Engineer: The target is a DUF1488 family protein from Burkholderiaceae: MIMFDGVIVAAEWFDEKRYGEYRGNGMTPQQAQAWVNAVELTEIFQGISLEKAKEFAYFIARLWDEAIKQNFPDEVTRASVVLEADLGEVFVTIGEFSD

The starting binder is a nanobody: EVQLLESGGGEVQPGGSLRLSCAASGFLSSLYDMSWYRQAPGKQREWVSVIYPFDSTSYAESVKGRFTISRDNAKNTLYLQMSSLRAEDTAVYYCAKLSRGFGSGYDYWGQGTLVTVKP

Where does it sit?

Analyst: Numbering each chain sequentially, the site spans the target's helices (including Arg18, Glu21, Tyr22, Trp35 and Glu43), nearby loops, and strand residues Glu84, Glu89 and Phe91. All structures and binding changes here are computed predictions, not laboratory measurements.

Engineer: True or false: Pro53Ser in CDR2 would cost the binder some binding.

Analyst: True, predicted binding drops. Proline rests against target Tyr22 and Trp35, and its rigid, nonpolar ring may suit those aromatics. The serine mutant cannot be placed reliably, so proline stays.

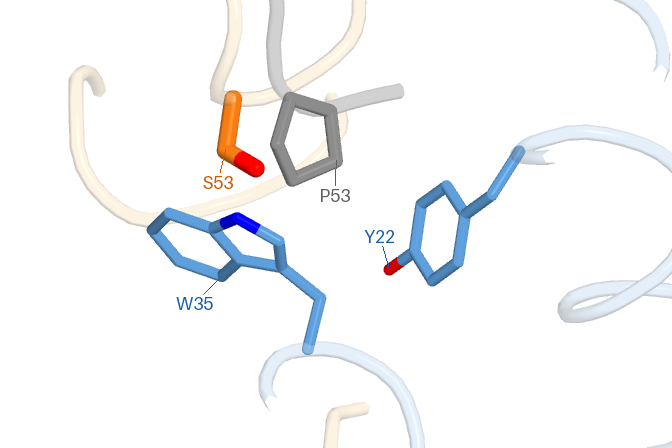
Pro53Ser, with the old side chain gray, the new one orange, and target Tyr22 and Trp35 blue. Each close-up shows one of several predicted models, with close polar atoms joined by dashes; only those that persist from model to model count as bonds in the text.

Engineer: Is Ser56Gly in CDR2 a gain-of-affinity change?

Analyst: Yes, predicted affinity improves greatly, and this becomes the working design. Serine lies against target Asn25, which glycine hardly reaches. Glycine's backbone freedom may let the binder settle differently: its Ser99 gains a backbone hydrogen bond to target Arg18.

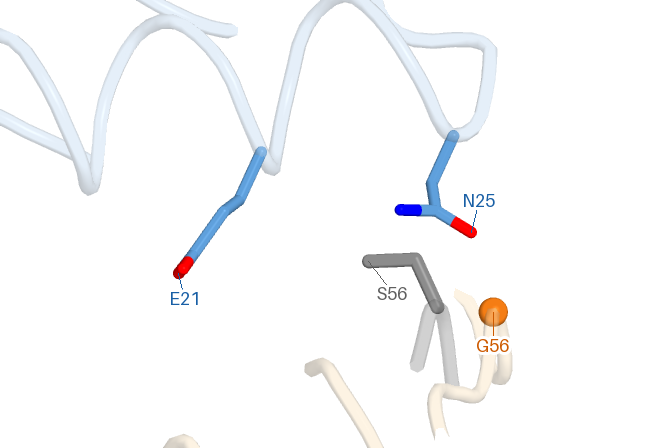
Ser56Gly beside target Glu21 and Asn25.

Engineer: Is binding gained or reduced with Phe54Leu in CDR2?

Analyst: Gained, by a large predicted margin. Phenylalanine contacts target Met27, while leucine meets both Met27 and Gln31, perhaps fitting better than a flat ring. The working design now carries Phe54Leu/Ser56Gly.

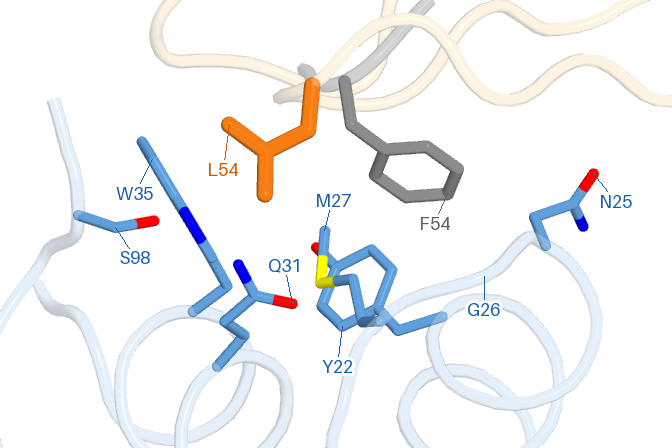
Phe54Leu among target residues including Met27, Gln31 and Trp35.

Engineer: True or false: Arg100Gly in CDR3 would weaken binding.

Analyst: True, the predicted loss is large. Arginine lies against target Trp35, Ala38 and Phe91 and hydrogen-bonds to Tyr22 and the Trp35 backbone, while its own backbone bonds to Glu40 and Glu43. Glycine offers only a backbone bond to target Arg18.

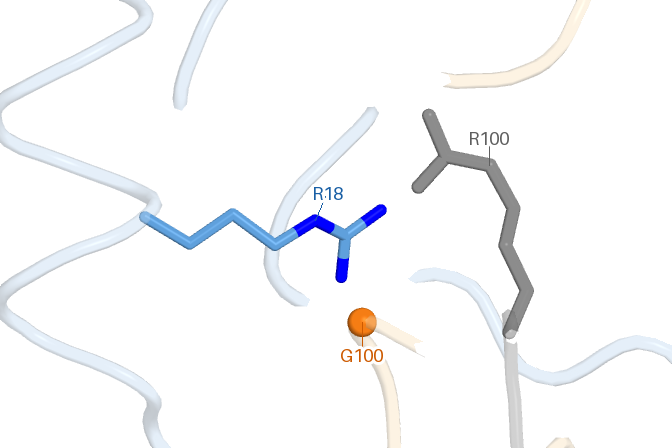
Arg100Gly near target Arg18, with the old binder laid onto the new pose.

Engineer: Does Gly103Leu in CDR3 raise affinity?

Analyst: No, predicted affinity falls sharply. Glycine only grazes target Trp13, whereas leucine contacts Glu43 and Ile44. The bulk may displace the loop, since binder Arg100 loses hydrogen bonds to target Tyr22 and Glu40.

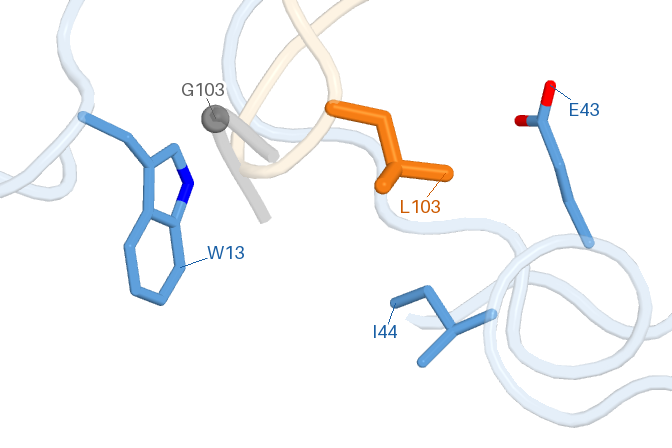
Gly103Leu with target Trp13, Glu43 and Ile44.

Engineer: Is binding gained or reduced with Leu98Gln in CDR3?

Analyst: Neither, the prediction is about the same. Glutamine leans on target Arg18, which leucine scarcely reaches, but binder Gly101 loses its backbone bond to target Glu43. The change is not kept.

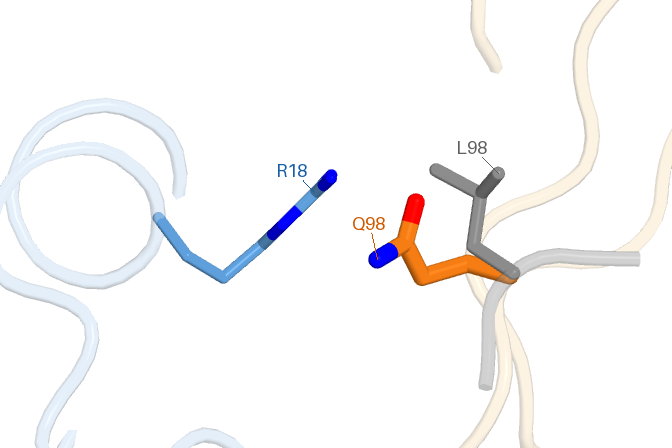
Leu98Gln beside target Arg18.

Engineer: True or false: Ser99Glu in CDR3 would cost some binding.

Analyst: True, predicted binding is much weaker. Serine hydrogen-bonds to target Glu43, while glutamate puts a negative charge beside it. Repulsion probably disturbs neighbouring binder Arg100, which loses bonds to target Tyr22, Glu40 and Glu43.

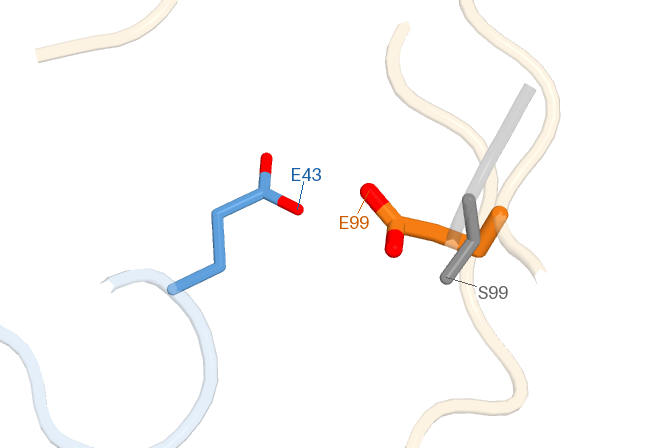
Ser99Glu beside target Glu43.

Engineer: Is Gly56His a gain-of-affinity change?

Analyst: No, it reduces predicted affinity. Unlike glycine, histidine bonds to the backbone of target Asn25 and nestles against Asn25, Gly26 and Met27. Those added contacts do not explain the loss.

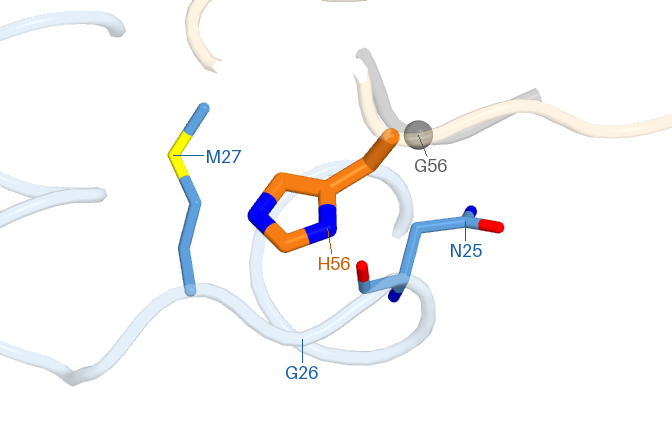
Gly56His with target Asn25, Gly26 and Met27.

Engineer: Is binding gained or reduced with Gly56Glu?

Analyst: Greatly reduced in the prediction, with no dependable pose to interpret. Serine, histidine and glutamate all trail glycine, suggesting that this spot beside target Asn25 favors minimal bulk or a backbone shape glycine adopts easily.

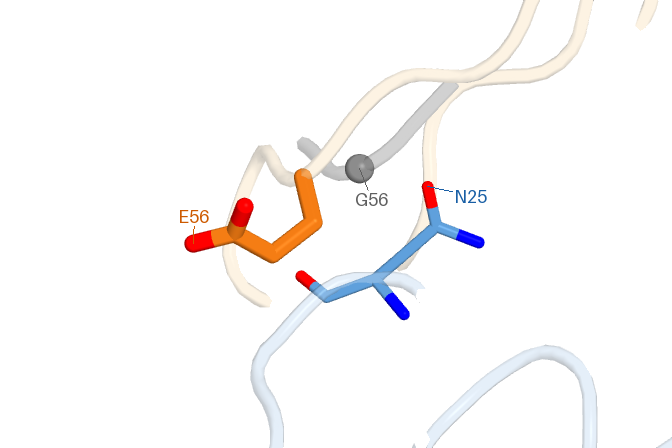
Gly56Glu beside target Asn25.

Engineer: True or false: Tyr32His in CDR1 would weaken binding.

Analyst: False, predicted binding is retained. Both rings hydrogen-bond to target Glu89 and touch Phe91, which may be enough, although histidine loses the packing against Glu89. The working design keeps tyrosine.

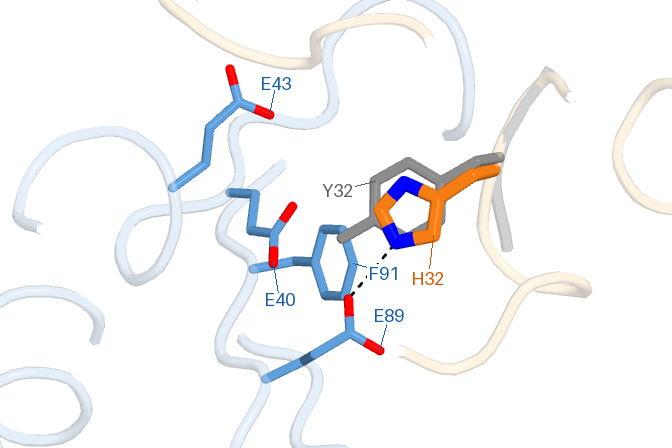
Tyr32His with target Glu40, Glu43, Glu89 and Phe91.

Engineer: Does Leu28Val in CDR1 improve affinity?

Analyst: No, predicted affinity is essentially unchanged. Both residues contact target Glu84 and bond through their backbone to Glu89. Valine also touches target Leu87, without evident benefit, so leucine stays.

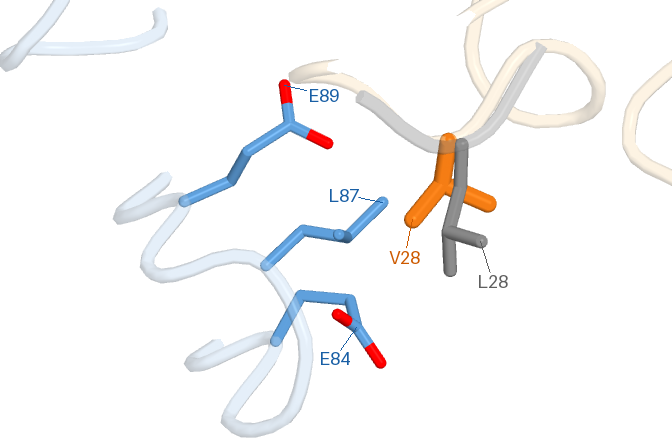
Leu28Val with target Glu84, Leu87 and Glu89.

Engineer: Is binding gained or reduced with Tyr52Asn in CDR2?

Analyst: Reduced, by a wide predicted margin. Tyrosine hydrogen-bonds to target Glu21 and spreads across Glu21, Tyr22 and Asn25. Asparagine touches target Tyr22 and Met27 but seems too short to reach Glu21.

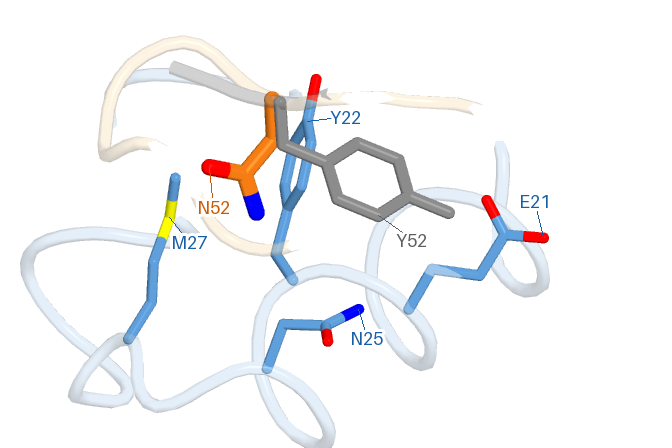
Tyr52Asn with target Glu21, Tyr22, Asn25 and Met27.

Engineer: True or false: Thr57Leu in CDR2 would cost some binding.

Analyst: False, modelled binding holds. Either residue bonds to target Asn25 through its backbone, so the side chain probably matters little. Threonine stays.

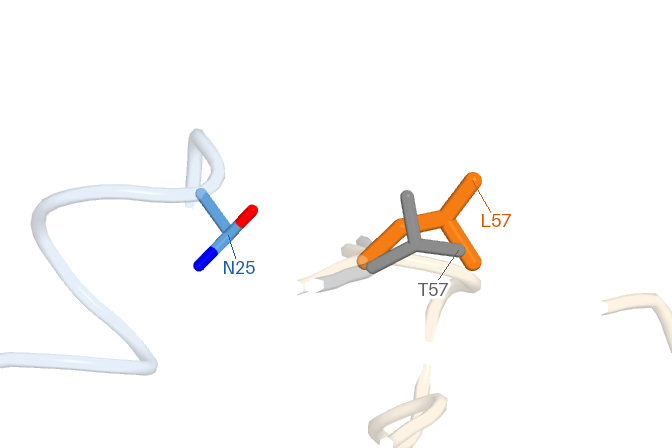
Thr57Leu beside target Asn25.

Engineer: Is Gly101Pro in CDR3 a gain-of-affinity change?

Analyst: No, predicted affinity drops steeply. Proline contacts target Asp15, Arg18 and Val36 but loses glycine's backbone bond to Glu43. Its rigid ring, which leaves no amide hydrogen, may shift the whole binder, since binder Leu28 and Tyr32 also lose their bonds to target Glu89.

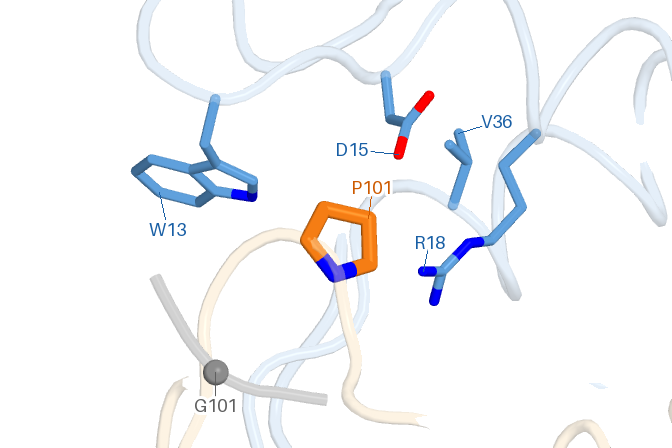
Gly101Pro with target Trp13, Asp15, Arg18 and Val36, with the old binder laid onto the new pose.

Engineer: Is binding gained or reduced with Arg100Tyr?

Analyst: Reduced, according to the prediction. Tyrosine preserves packing against target Trp35, Ala38 and Phe91 and adds Val39, but lacks arginine's bonds to Tyr22, Trp35 and Glu40. It costs less than glycine did, suggesting that packing and hydrogen bonding both contribute.

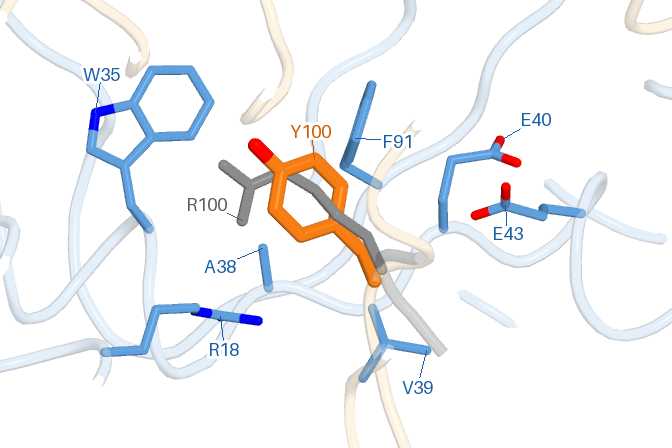
Arg100Tyr among target residues including Trp35, Ala38, Val39 and Phe91.

Engineer: True or false: Tyr52Thr would weaken binding.

Analyst: True, the computed loss is large. Threonine holds on to target Tyr22 alone, giving up Glu21 and Asn25. As with asparagine, a small polar residue apparently cannot replace the long, hydroxyl-tipped ring.

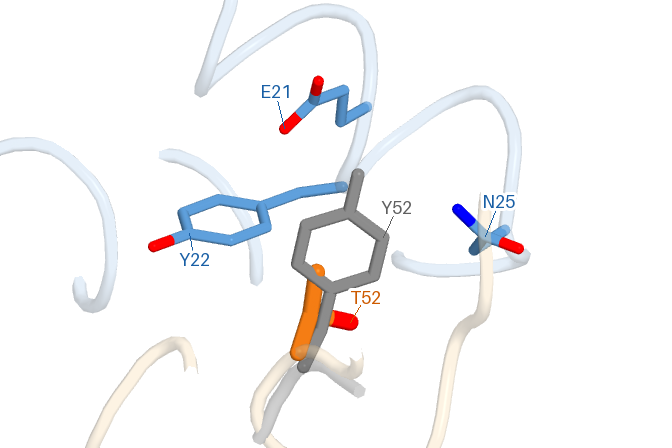
Tyr52Thr with target Glu21, Tyr22 and Asn25.

Engineer: Does Leu98Arg raise affinity?

Analyst: Yes, predicted affinity improves, and the change joins the working design. Where leucine merely brushes target Arg18, arginine rests against it and forms salt bridges with Asp15 and Glu21. These probably outweigh repulsion from Arg18, and would explain why neutral glutamine brings no gain.

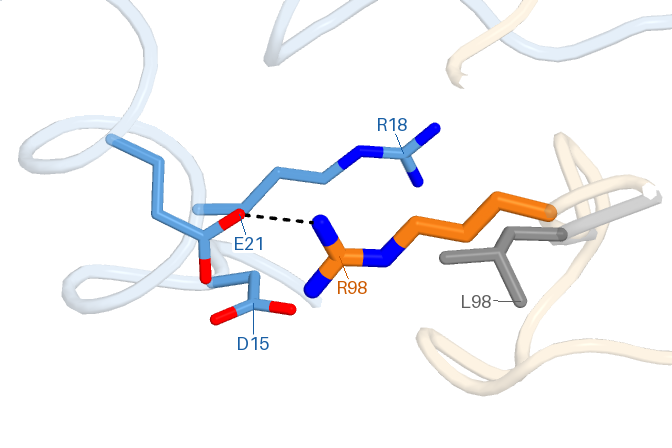
Leu98Arg with target Asp15, Arg18 and Glu21.

Engineer: Is binding gained or reduced with Asp33Met in CDR1?

Analyst: Predicted binding is heavily reduced. Aspartate, though close to the target's negative Glu21, forms a salt bridge with Arg18 and a hydrogen bond with Tyr22. Uncharged methionine presumably cannot replace these, but its pose is too uncertain to tell.

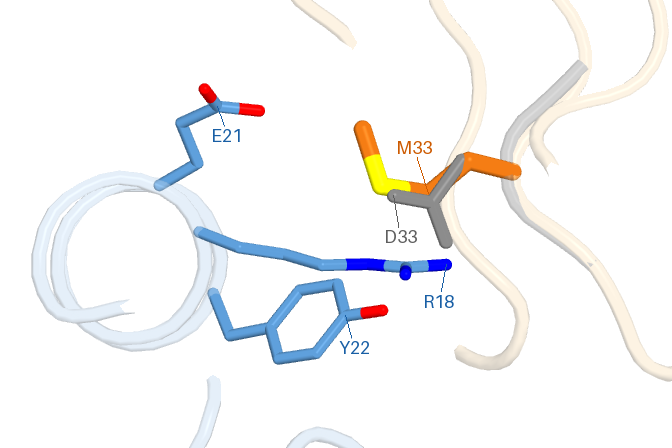
Asp33Met laid onto the earlier design's pose, with target Arg18, Glu21 and Tyr22.

Engineer: True or false: Leu31Asn in CDR1 would cost some binding.

Analyst: False, predicted binding stays about level. Asparagine keeps leucine's contacts with target Trp35 and Phe91 and adds a hydrogen bond to Glu84, while binder Leu28 loses its packing there. The change is not kept.

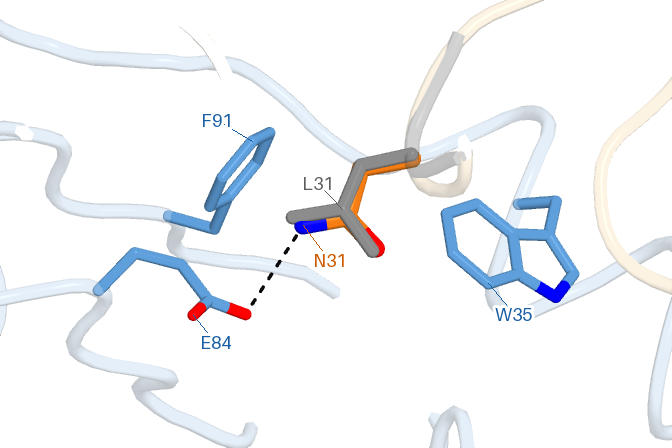
Leu31Asn with target Trp35, Glu84 and Phe91.

Engineer: Which mutant ranks best overall?

Analyst: Phe54Leu/Ser56Gly/Leu98Arg, with a confidently modelled interface and far better predicted binding than the start: EVQLLESGGGEVQPGGSLRLSCAASGFLSSLYDMSWYRQAPGKQREWVSVIYPLDGTSYAESVKGRFTISRDNAKNTLYLQMSSLRAEDTAVYYCAKRSRGFGSGYDYWGQGTLVTVKP

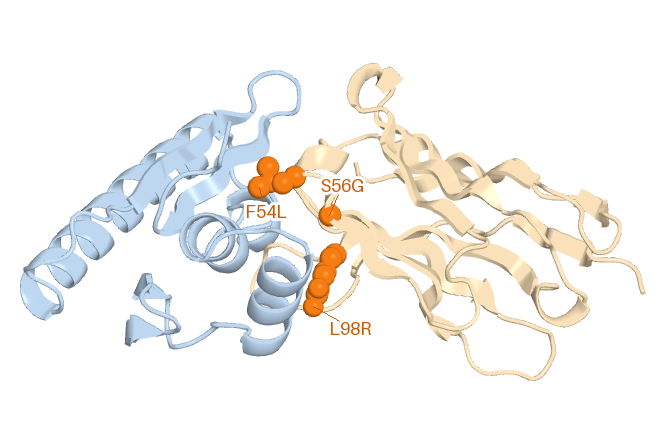
The final complex, with the target pale blue, the binder pale orange and the side chains that differ from the start as orange spheres.

Engineer: What does this target want from a binder?

Analyst: The predictions favor a CDR3 with Arg98 pairing with target Asp15 and Glu21, and Arg100 combining hydrogen bonds with packing against target Trp35 and Phe91. Around them, they favor small residues: Ser99, Gly101 and Gly103. Elsewhere on the binder, they favor negative Asp33 facing target Arg18, the long aromatic Tyr52 reaching target Glu21, proline at 53, leucine over phenylalanine at 54, and glycine at 56. Binder positions 28, 31, 32 and 57 tolerate the alternatives tried.

The predictions argue against acidic residues at binder positions 56 and 99, short side chains at 52 and 100, proline at 101, and bulk at 56 or 103, even where a change adds contacts of its own.